Student: An arginine sits beside a lysine in a loop of our target, a DUF4442 domain-containing protein from Actinomycetes, and a nanobody is designed against that patch.

The target is: MAATVPMAATLSIEFLETTAEHAVARLPDRPAYHNHVGGPHAGAMFTLAETASGAVVLAAFADRLSQAVPLAVRAEIGYRKLAMGPVTATARLGRPAADVIAELDRGERPEFPVTVAIRREDGAVTGEMSIVWTLRPNG

The starting nanobody is: EVKLVESGGGLVQPGGSLRLSCAASGSISSFDYVGWYRQTPGKQRDLVADINGDGYPYYGDSVKGRFTISRDNTKNTVYLQMNSLKPEDTAVYYCYGDKSIFDDYWGQGTQVTVSS

Predicted starting complex, target first:
């Protein structure tokens, strides 16, 4: 998972758990990612959330990756409580994977949401992303 | 304004169970997140569990597998079932609700003590 996403390796994102329904990824606390107040920069938080969403997408649709490419369509992120220290993103597939696969197998171009919560070490939600993905058939 | 009132705390032996309740004076369906934090003396509050508007629970690592959060929107109540309690679970437990990025609501807290 991490080895196929160079940006995740660049930010030292740790993949703690990945299933077909959810993924958990962590952004370590490093000065290179800090904003002007010593918390993770909003862009690093966006990257963490997008990366976690991509992890669940790759896992859920692993058996279709030779036939279609997953692509992010659009994303919205809200920054909530102040982020300090390392942060952890939990991404969840917003539709059953089987329904998305059935649409793809019928020759459609499915879209599906992934939701992501970003939490600091005390558990408080510091950010929330809604991101829509598609599976674009090859050829 | 929404008030949150906890109940169900108390003294329990290690390995025992407690069920905490949090009654809201308004609709809990308006919260983006509703749940429980706990605090021991000298430490900041840490998330125990919360549940979002879609019903997805999230648990802190130290309670995963032992605690279950649920909500009853018709009773405007959030529950925390605490099983296999350990002395480390001793804390003041706070109900909280998060309606927007600026609006946090906190209960007064209920003491849970796990001791033989």
């Amino acid at each position: 998972m991490a080895a196929t996403v160079p940006m995740a390796a660049t930010l030292s994102i740790e993949f703690l758990e990945t299933t077909a329904e959810h993924a958990v990824a962590r952004l370590p606390d490093r000065p290179a990612y800090h904003n002007h107040v010593g918390g993770p920069h909003a862009g690093a938080m966006f990257t963490l959330a997008e990366t976690a969403s991509g992890a669940v997408v790759l896992a859920a649709f692993a058996d279709r990756l030779s036939q279609a490419v997953p692509l992010a369509v659009r994303a919205e992120i809200g920054y909530r409580k102040l982020a300090m220290g390392p942060v952890t993103a939990t991404a969840r597939l917003g539709r059953p994977a089987a329904d998305v696969i059935a649409e793809l197998d019928r020759g459609e171009r499915p879209e599906f949401p992934v939701t992501v919560a970003i939490r600091r070490e005390d558990g408080a939600v510091t950010g929330e992303m809604s991101i829509v993905w598609t599976l674009r058939p090859n050829g | 304004e929404v008030k949150l009132v906890e109940s169900g705390g108390g003294l329990v032996q290690p390995g025992g169970s407690l069920r905490l309740s949090c009654a809201a004076s308004g609709s809990i369906s308006s919260f983006d997140y509703v749940g429980w934090y706990r605090q021991t003396p000298g430490k900041q509050r840490d998330l125990v569990a919360d549940i979002n508007g879609d019903g997805y629970p999230y648990y802190g690592d130290s309670v995963k597998g032992r605690f279950t959060i649920s909500r009853d929107n018709t009773k405007n109540t959030v529950y925390l079932q605490m099983n296999s309690l350990k002395p480390e679970d001793t804390a003041v437990y706070y109900c909280y609700g998060d309606k927007s990025i600026f609006d946090d609501y906190w209960g007064q807290g209920t003491q849970v003590t796990v001791s033989s």

Tutor: That arginine is Arg80, counting sequentially along each chain without antibody numbering. All structures and binding effects here are inferred by computation, not observed. The target's Arg80, Lys81 and Asp122 to Val125 lie in loops, while Arg92, Arg119 and Glu128 lie on strands. Every edit is to the binder, and the starting sequence is our first working design.

Student: In CDR1, Asp32 forms a salt bridge with the target's Arg80, while Tyr33 rests on Val125 and hydrogen-bonds to Glu128. In CDR2, Tyr58 lies against Arg119. Is Asp32Gln, Tyr33Phe and Tyr58Trp a downgrade?

Tutor: Yes, a large predicted downgrade, with no reliable placement on the target. Losing both a charge and a hydroxyl could explain it, but the edits cannot be separated.

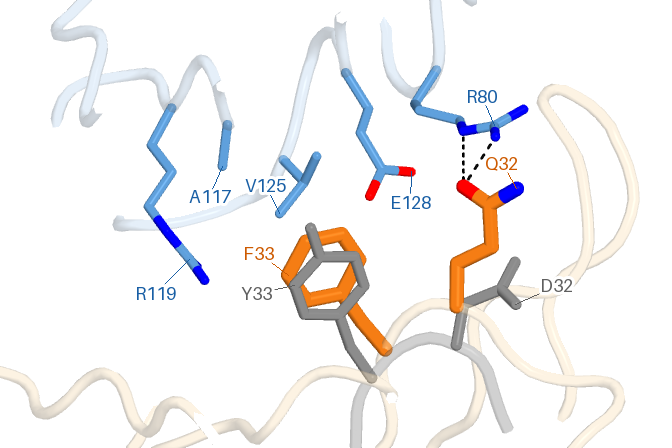
Tyr33Phe and Asp32Gln near Arg80, Val125 and Glu128, with old side chains gray, new ones orange and target residues blue. Only one of the repeated predictions is pictured each time, with dashes for its possible hydrogen bonds; some don't hold up in repeat predictions, and the text doesn't count them.

Student: In CDR2, Tyr56 leans on the target's Arg92, Pro57 grazes it, and Tyr58 meets Arg119. How do Tyr56Glu, Pro57Ile and Tyr58Phe alter recognition?

Tutor: Predicted recognition improves, and this mutant becomes the working design. Glu56 only brushes Arg92 and Thr115, Ile57 grazes Arg92, and Phe58 stays against Arg119, apparently needing no hydroxyl. Tyr33 now also touches Arg80. No single edit can claim the gain.

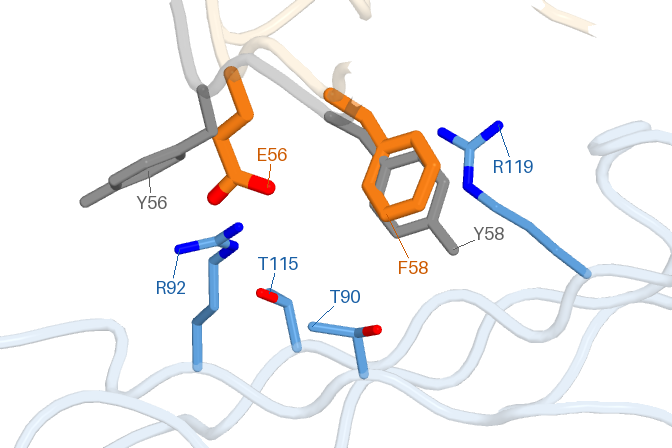
Tyr58Phe and Tyr56Glu with Arg92, Thr115 and Arg119.

Student: So Tyr33 spans Arg80, Val125 and Glu128. In CDR3, Asp103 skims the target's Lys81 and Asp104 pairs with its charge. Do Tyr33Trp, Asp103Gly and Asp104Ser disrupt association?

Tutor: Yes, severely in the prediction, which finds no dependable arrangement. Tryptophan may crowd the tyrosine's space, and Lys81 loses nearby negative charge.

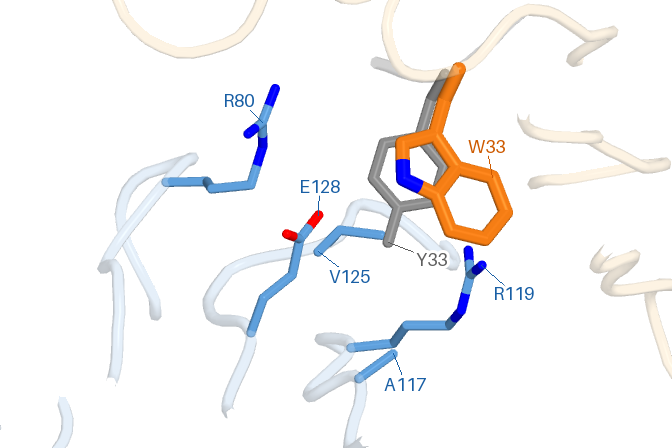
Tyr33Trp laid onto the earlier design's pose, near Arg80, Val125 and Glu128.

Student: Asp50 in CDR2 forms a salt bridge with the target's Arg119. In CDR3, Asp98 bridges to Arg80 and Lys81, and Lys99 brushes Arg80. What would you anticipate from Asp50Tyr, Asp98Glu and Lys99Asp?

Tutor: A steep decline in predicted binding, with no trustworthy pose. Glu98 remains acidic, whereas Tyr50 cannot balance Arg119's charge, so I suspect position 50 without being able to isolate it.

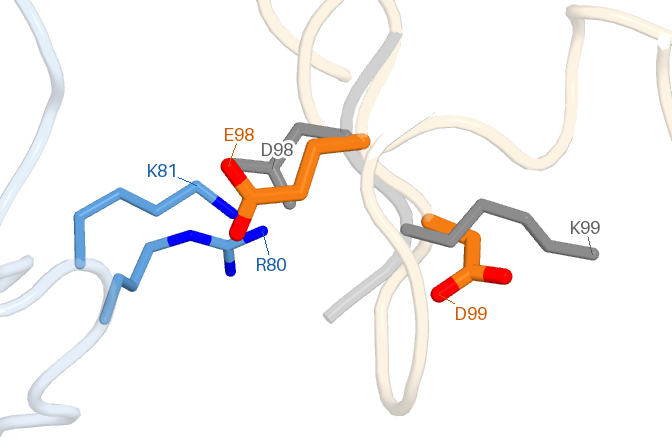
Asp98Glu and Lys99Asp laid onto the earlier design's pose, beside Arg80 and Lys81.

Student: Asp32 pairs with Arg80, while Asp50 and Phe58 both engage Arg119. Would Asp32Trp, Asp50Gln and Phe58Gly be a step down?

Tutor: Yes, a long step down in the model, which cannot settle on a complex. The edits strip both arginines of acidic partners and remove the ring from Arg119, any of which could matter.

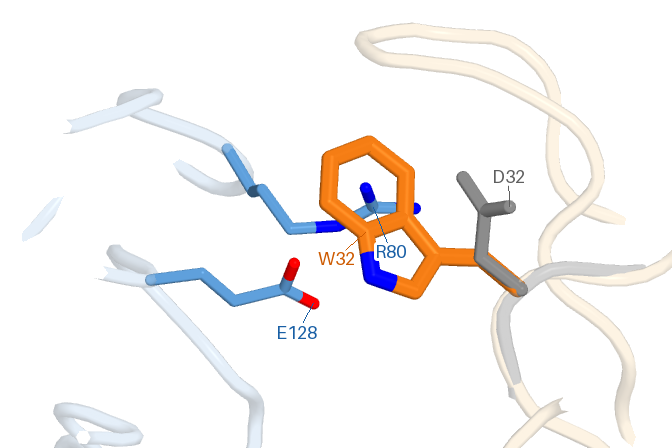
Asp32Trp laid onto the earlier design's pose, with Arg80 and Glu128.

Student: What happens to recognition with Asp50Gln, Glu56Thr and Asp98Trp? Those aspartates serve Arg119 and the Arg80–Lys81 pair, while Glu56 just skims Arg92 and Thr115.

Tutor: Predicted recognition worsens greatly, and the binder's position is uncertain. Glutamine can hydrogen-bond but has no charge, and tryptophan is bulky and neutral, so lost salt bridges are a plausible cause.

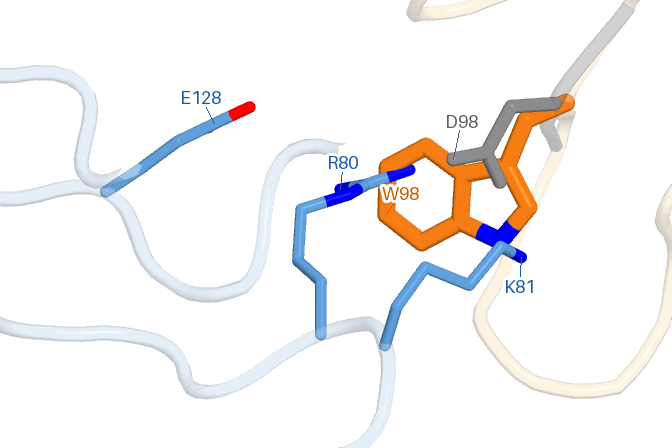
Asp98Trp laid onto the earlier design's pose, near Arg80, Lys81 and Glu128.

Student: Do Glu56Val, Phe58Gln and Asp98Tyr disrupt association? They replace a light touch on Arg92 and Thr115, the ring on Arg119, and the acid facing Arg80 and Lys81.

Tutor: Yes, modelled association suffers badly, leaving no convincing pose. Asp50 is intact this time, so the missing ring at 58 or charge at 98 may be enough.

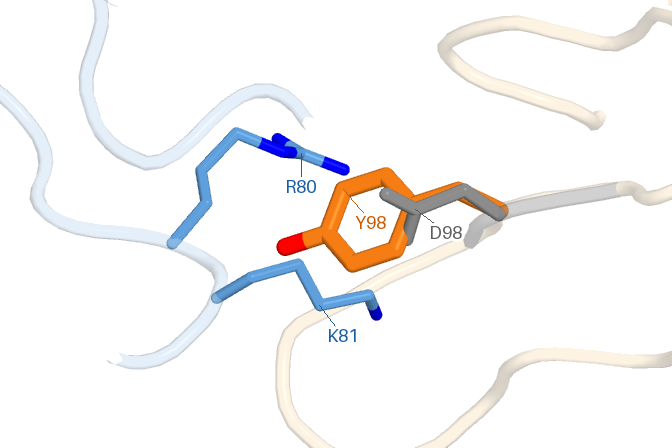
Asp98Tyr laid onto the earlier design's pose, beside Arg80 and Lys81.

Student: Tyr33 hydrogen-bonds to Glu128, Glu56 lies near Arg92, and Lys99 grazes Arg80. What do you expect from Tyr33Phe, Glu56Tyr and Lys99Arg?

Tutor: A decline in predicted binding. Phe33 still lies against Arg80, Val125 and Glu128, but without a hydroxyl it loses the hydrogen bond, a likely cost. Tyr56 rests on Arg92, and Arg99 makes no lasting contact. We keep the working design.

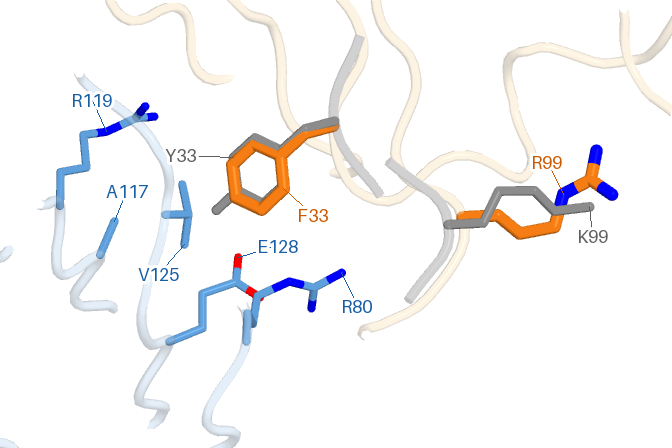
Tyr33Phe and Lys99Arg with Arg80, Val125 and Glu128.

Student: In CDR3, Asp98 bridges to Arg80 and Lys81, Ser100 brushes both, and Ile101 lies against Arg80. Should Asp98Glu, Ser100Gly and Ile101Pro count as a downgrade?

Tutor: No, a predicted upgrade, and the new working design. Glu98 bridges to Arg80 alone and Gly100 grazes it. Pro101 keeps the contact with Arg80 and adds a backbone hydrogen bond to Lys81. Flexible glycine beside rigid proline may shape the loop to fit. In CDR2, Glu56 now hydrogen-bonds to Thr115, as does Ile57's backbone to Arg92.

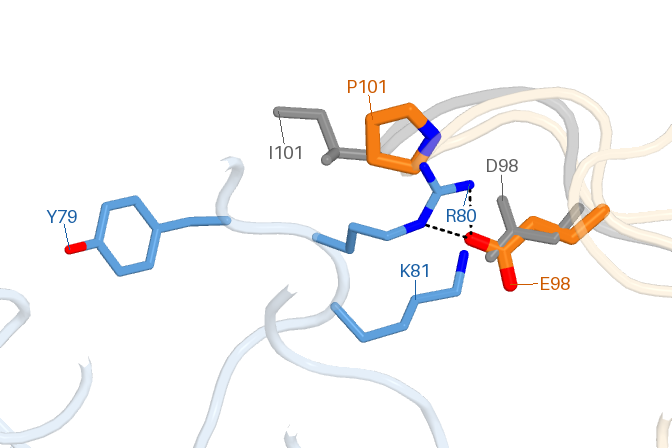
Ile101Pro and Asp98Glu with Tyr79, Arg80 and Lys81.

Student: How is recognition affected by Glu56Val, Glu98Ile and Asp104Asn, which replace the partners of Thr115, Arg80 and Lys81 respectively?

Tutor: It worsens sharply in the prediction, with no reliable docking. Asparagine keeps aspartate's shape without its charge, and isoleucine is nonpolar, so CDR3 probably loses its attraction to the basic loop.

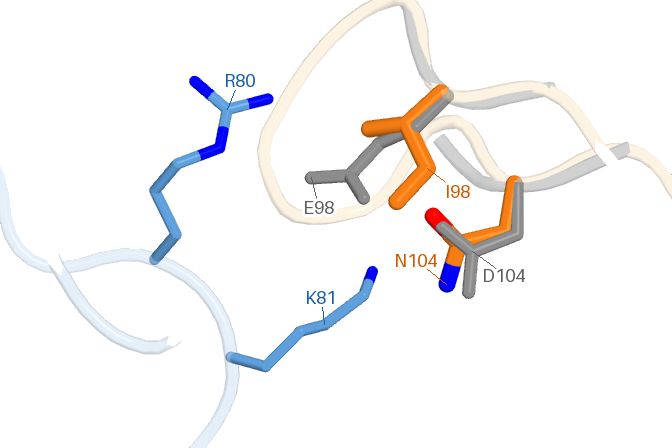
Asp104Asn and Glu98Ile laid onto the earlier design's pose, near Arg80 and Lys81.

Student: Ile57 bonds to Arg92 through its backbone, Phe58 covers Arg119, and Pro101 engages Arg80 and Lys81. Does reverting them, with Ile57Pro, Phe58Tyr and Pro101Ile, disrupt association?

Tutor: Yes, predicted association weakens. Tyr58 still meets Arg119, but Pro57 only grazes Arg92, and Ile101 merely brushes Tyr79, Arg80 and Lys81. Glu56 loses its bond to Thr115, though Gly100 gains a backbone bond to Arg80. The lost backbone bonds at 57 and 101 may outweigh that gain.

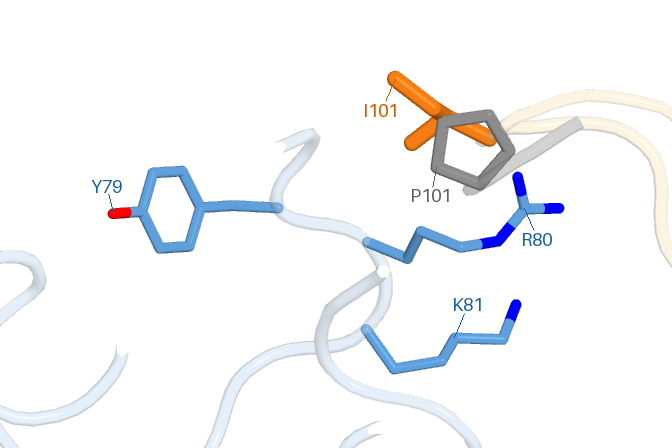
Pro101Ile beside Tyr79, Arg80 and Lys81.

Student: Val34 in CDR1 and Phe102 in CDR3 make no steady target contact, and Glu56 bonds to Thr115. What would you anticipate from Val34Ile, Glu56Val and Phe102Asp?

Tutor: An improvement in predicted binding, so all three enter the working design. Val56 trades the hydrogen bond for packing against Arg92, perhaps suiting arginine's hydrocarbon stem. Ile34 and Asp102 make no steady contact, so the contacts explain little, though extra negative charge may suit this basic site. The earlier declines involving Val56 therefore probably came from its companion edits.

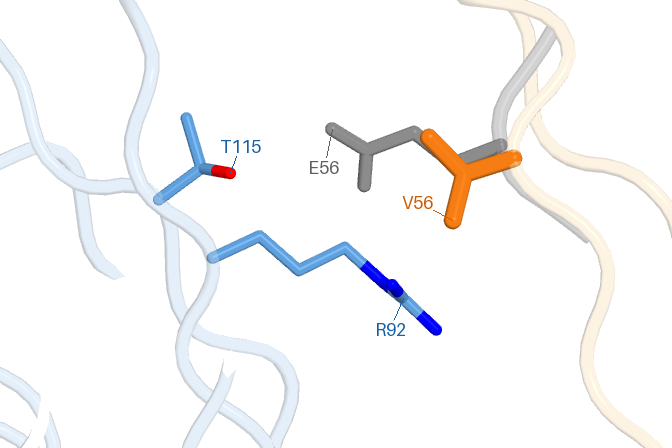
Glu56Val with Arg92 and Thr115.

Student: Phe58 sits on Arg119, Tyr96 in CDR3 skims Lys81, and Pro101 holds Arg80 and Lys81. Is Phe58Trp, Tyr96Trp and Pro101His a downgrade?

Tutor: Yes, a large one by computation. Trp58 reaches both Arg119 and Gly123, Trp96 loses touch, and His101 bonds to Tyr79's backbone in place of proline's contacts. Glu98 and Asp102 gain salt bridges to Lys81, and Gly100 a backbone bond to Arg80. The contacts do not explain so large a drop, although the loop may miss proline's rigidity.

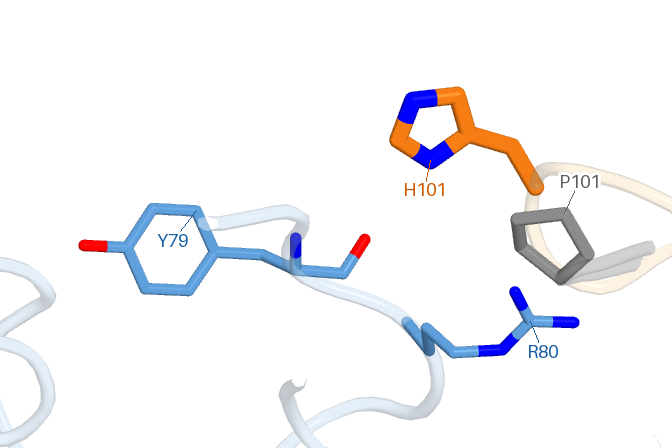
Pro101His near Tyr79 and Arg80.

Student: Tyr33 bonds to Glu128, Asp50 pairs with Arg119, and Asp104 with Lys81. How do Tyr33Met, Asp50Leu and Asp104Tyr change recognition?

Tutor: Predicted recognition is far worse, with no credible pose. None of the replacements can reproduce the old polar interaction, and hydrophobic bulk seems a poor substitute among these charged residues.

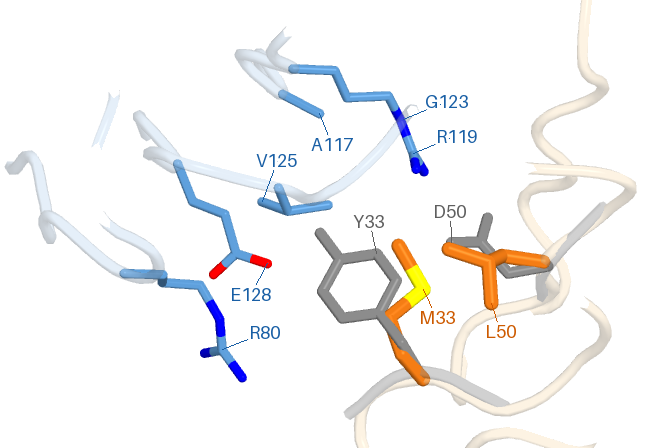
Tyr33Met and Asp50Leu laid onto the earlier design's pose, with Arg80, Arg119, Val125 and Glu128.

Student: Do Tyr33Gln, Phe58His and Pro101Ser disrupt association? The present rings lie against Val125 and Glu128, Arg119, and Arg80 respectively.

Tutor: Yes, heavily in the model, and the binder finds no definite place. The salt-bridging acids all remain, which suggests that charge is insufficient without well-fitting rings.

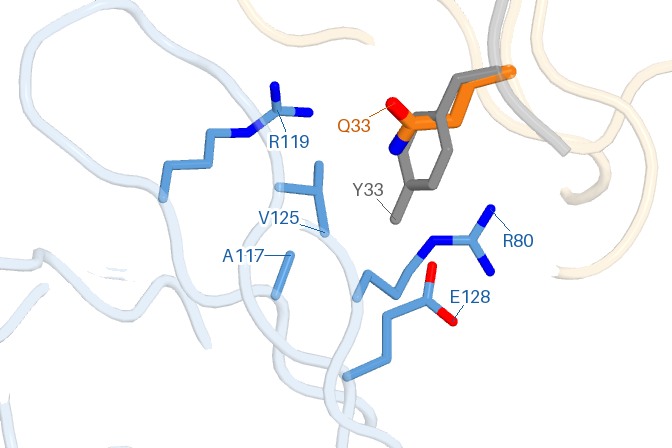
Tyr33Gln laid onto the earlier design's pose, near Arg80, Val125 and Glu128.

Student: Tyr96 skims Lys81, Gly100 skims Arg80, and Asp104 pairs with Lys81. What do you expect of Tyr96Phe, Gly100Ser and Asp104Ser?

Tutor: A decline in predicted binding. Phe96 loses contact, Ser100 still grazes Arg80, and Ser104 only brushes Lys81. Glu98 picks up a salt bridge to Lys81, apparently without making up for Asp104.

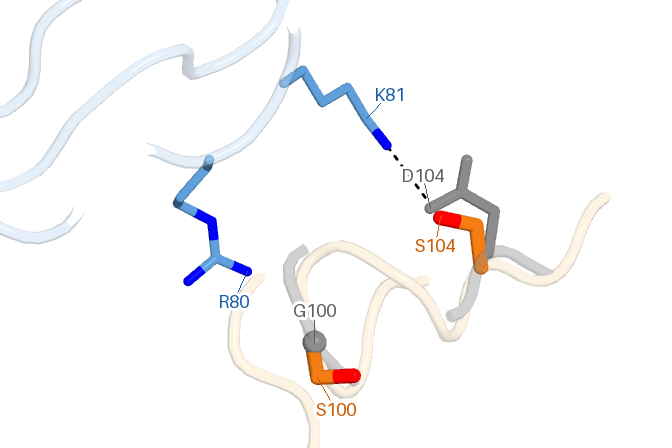
Asp104Ser and Gly100Ser with Arg80 and Lys81.

Student: Asp32 pairs with Arg80, Tyr96 grazes Lys81, and Pro101 touches both. Would Asp32Thr, Tyr96Ile and Pro101Ala be a downgrade?

Tutor: Yes, a large predicted downgrade. Thr32 hardly reaches Arg80, Ile96 makes no steady contact, and Ala101 lies against Arg80 without the backbone bond to Lys81. Glu98 again bridges to Lys81, but the losses at 32 and 101 probably dominate.

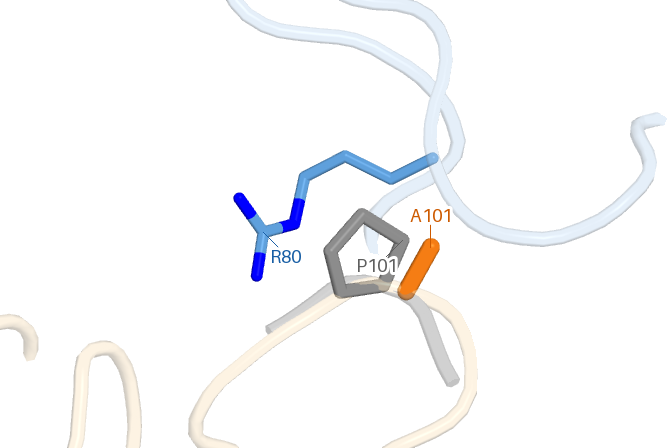
Pro101Ala beside Arg80.

Student: Which design is best overall?

Tutor: The working design, carrying Val34Ile, Tyr56Val, Pro57Ile, Tyr58Phe, Asp98Glu, Ser100Gly, Ile101Pro and Phe102Asp. Its predicted binding is far better than the start's, though confidence in the interface is only moderate.

Its sequence is: EVKLVESGGGLVQPGGSLRLSCAASGSISSFDYIGWYRQTPGKQRDLVADINGDGVIFYGDSVKGRFTISRDNTKNTVYLQMNSLKPEDTAVYYCYGEKGPDDDYWGQGTQVTVSS

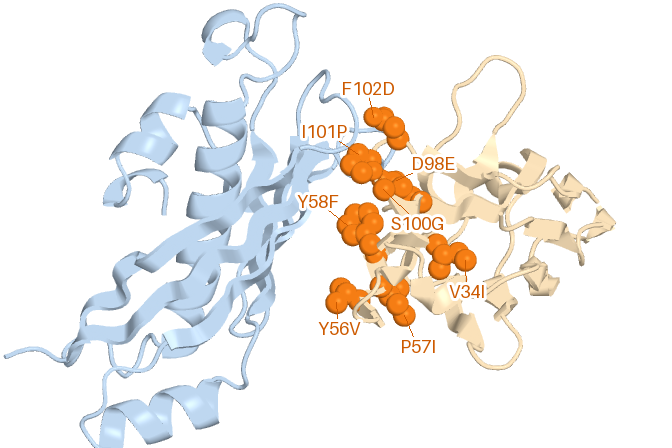
The whole final complex, with the target pale blue, the binder pale orange and side chains that differ from the start as orange spheres.

Student: What does this target want from a binder?

Tutor: The predictions favor acids facing its basic residues: Asp32 and Glu98 for Arg80, Asp104 for Lys81, and Asp50 for Arg119. They also favor close-fitting side chains around those charges: Tyr33 on Arg80 and Val125 with its hydroxyl bonded to Glu128, Phe58 on Arg119, and Val56 on Arg92. In CDR3 they favor Gly100 followed by Pro101, which rests on Arg80 and bonds to Lys81 through its backbone. Framework Leu47, never edited, touches Gly123 and makes a backbone-to-backbone hydrogen bond with Asp122.

They argue against neutralising those acids, replacing Tyr33 or Pro101, or putting tryptophan, glycine or a small polar group at 58. Since every mutant combines edits, these preferences are inferred from patterns, with no position tested alone.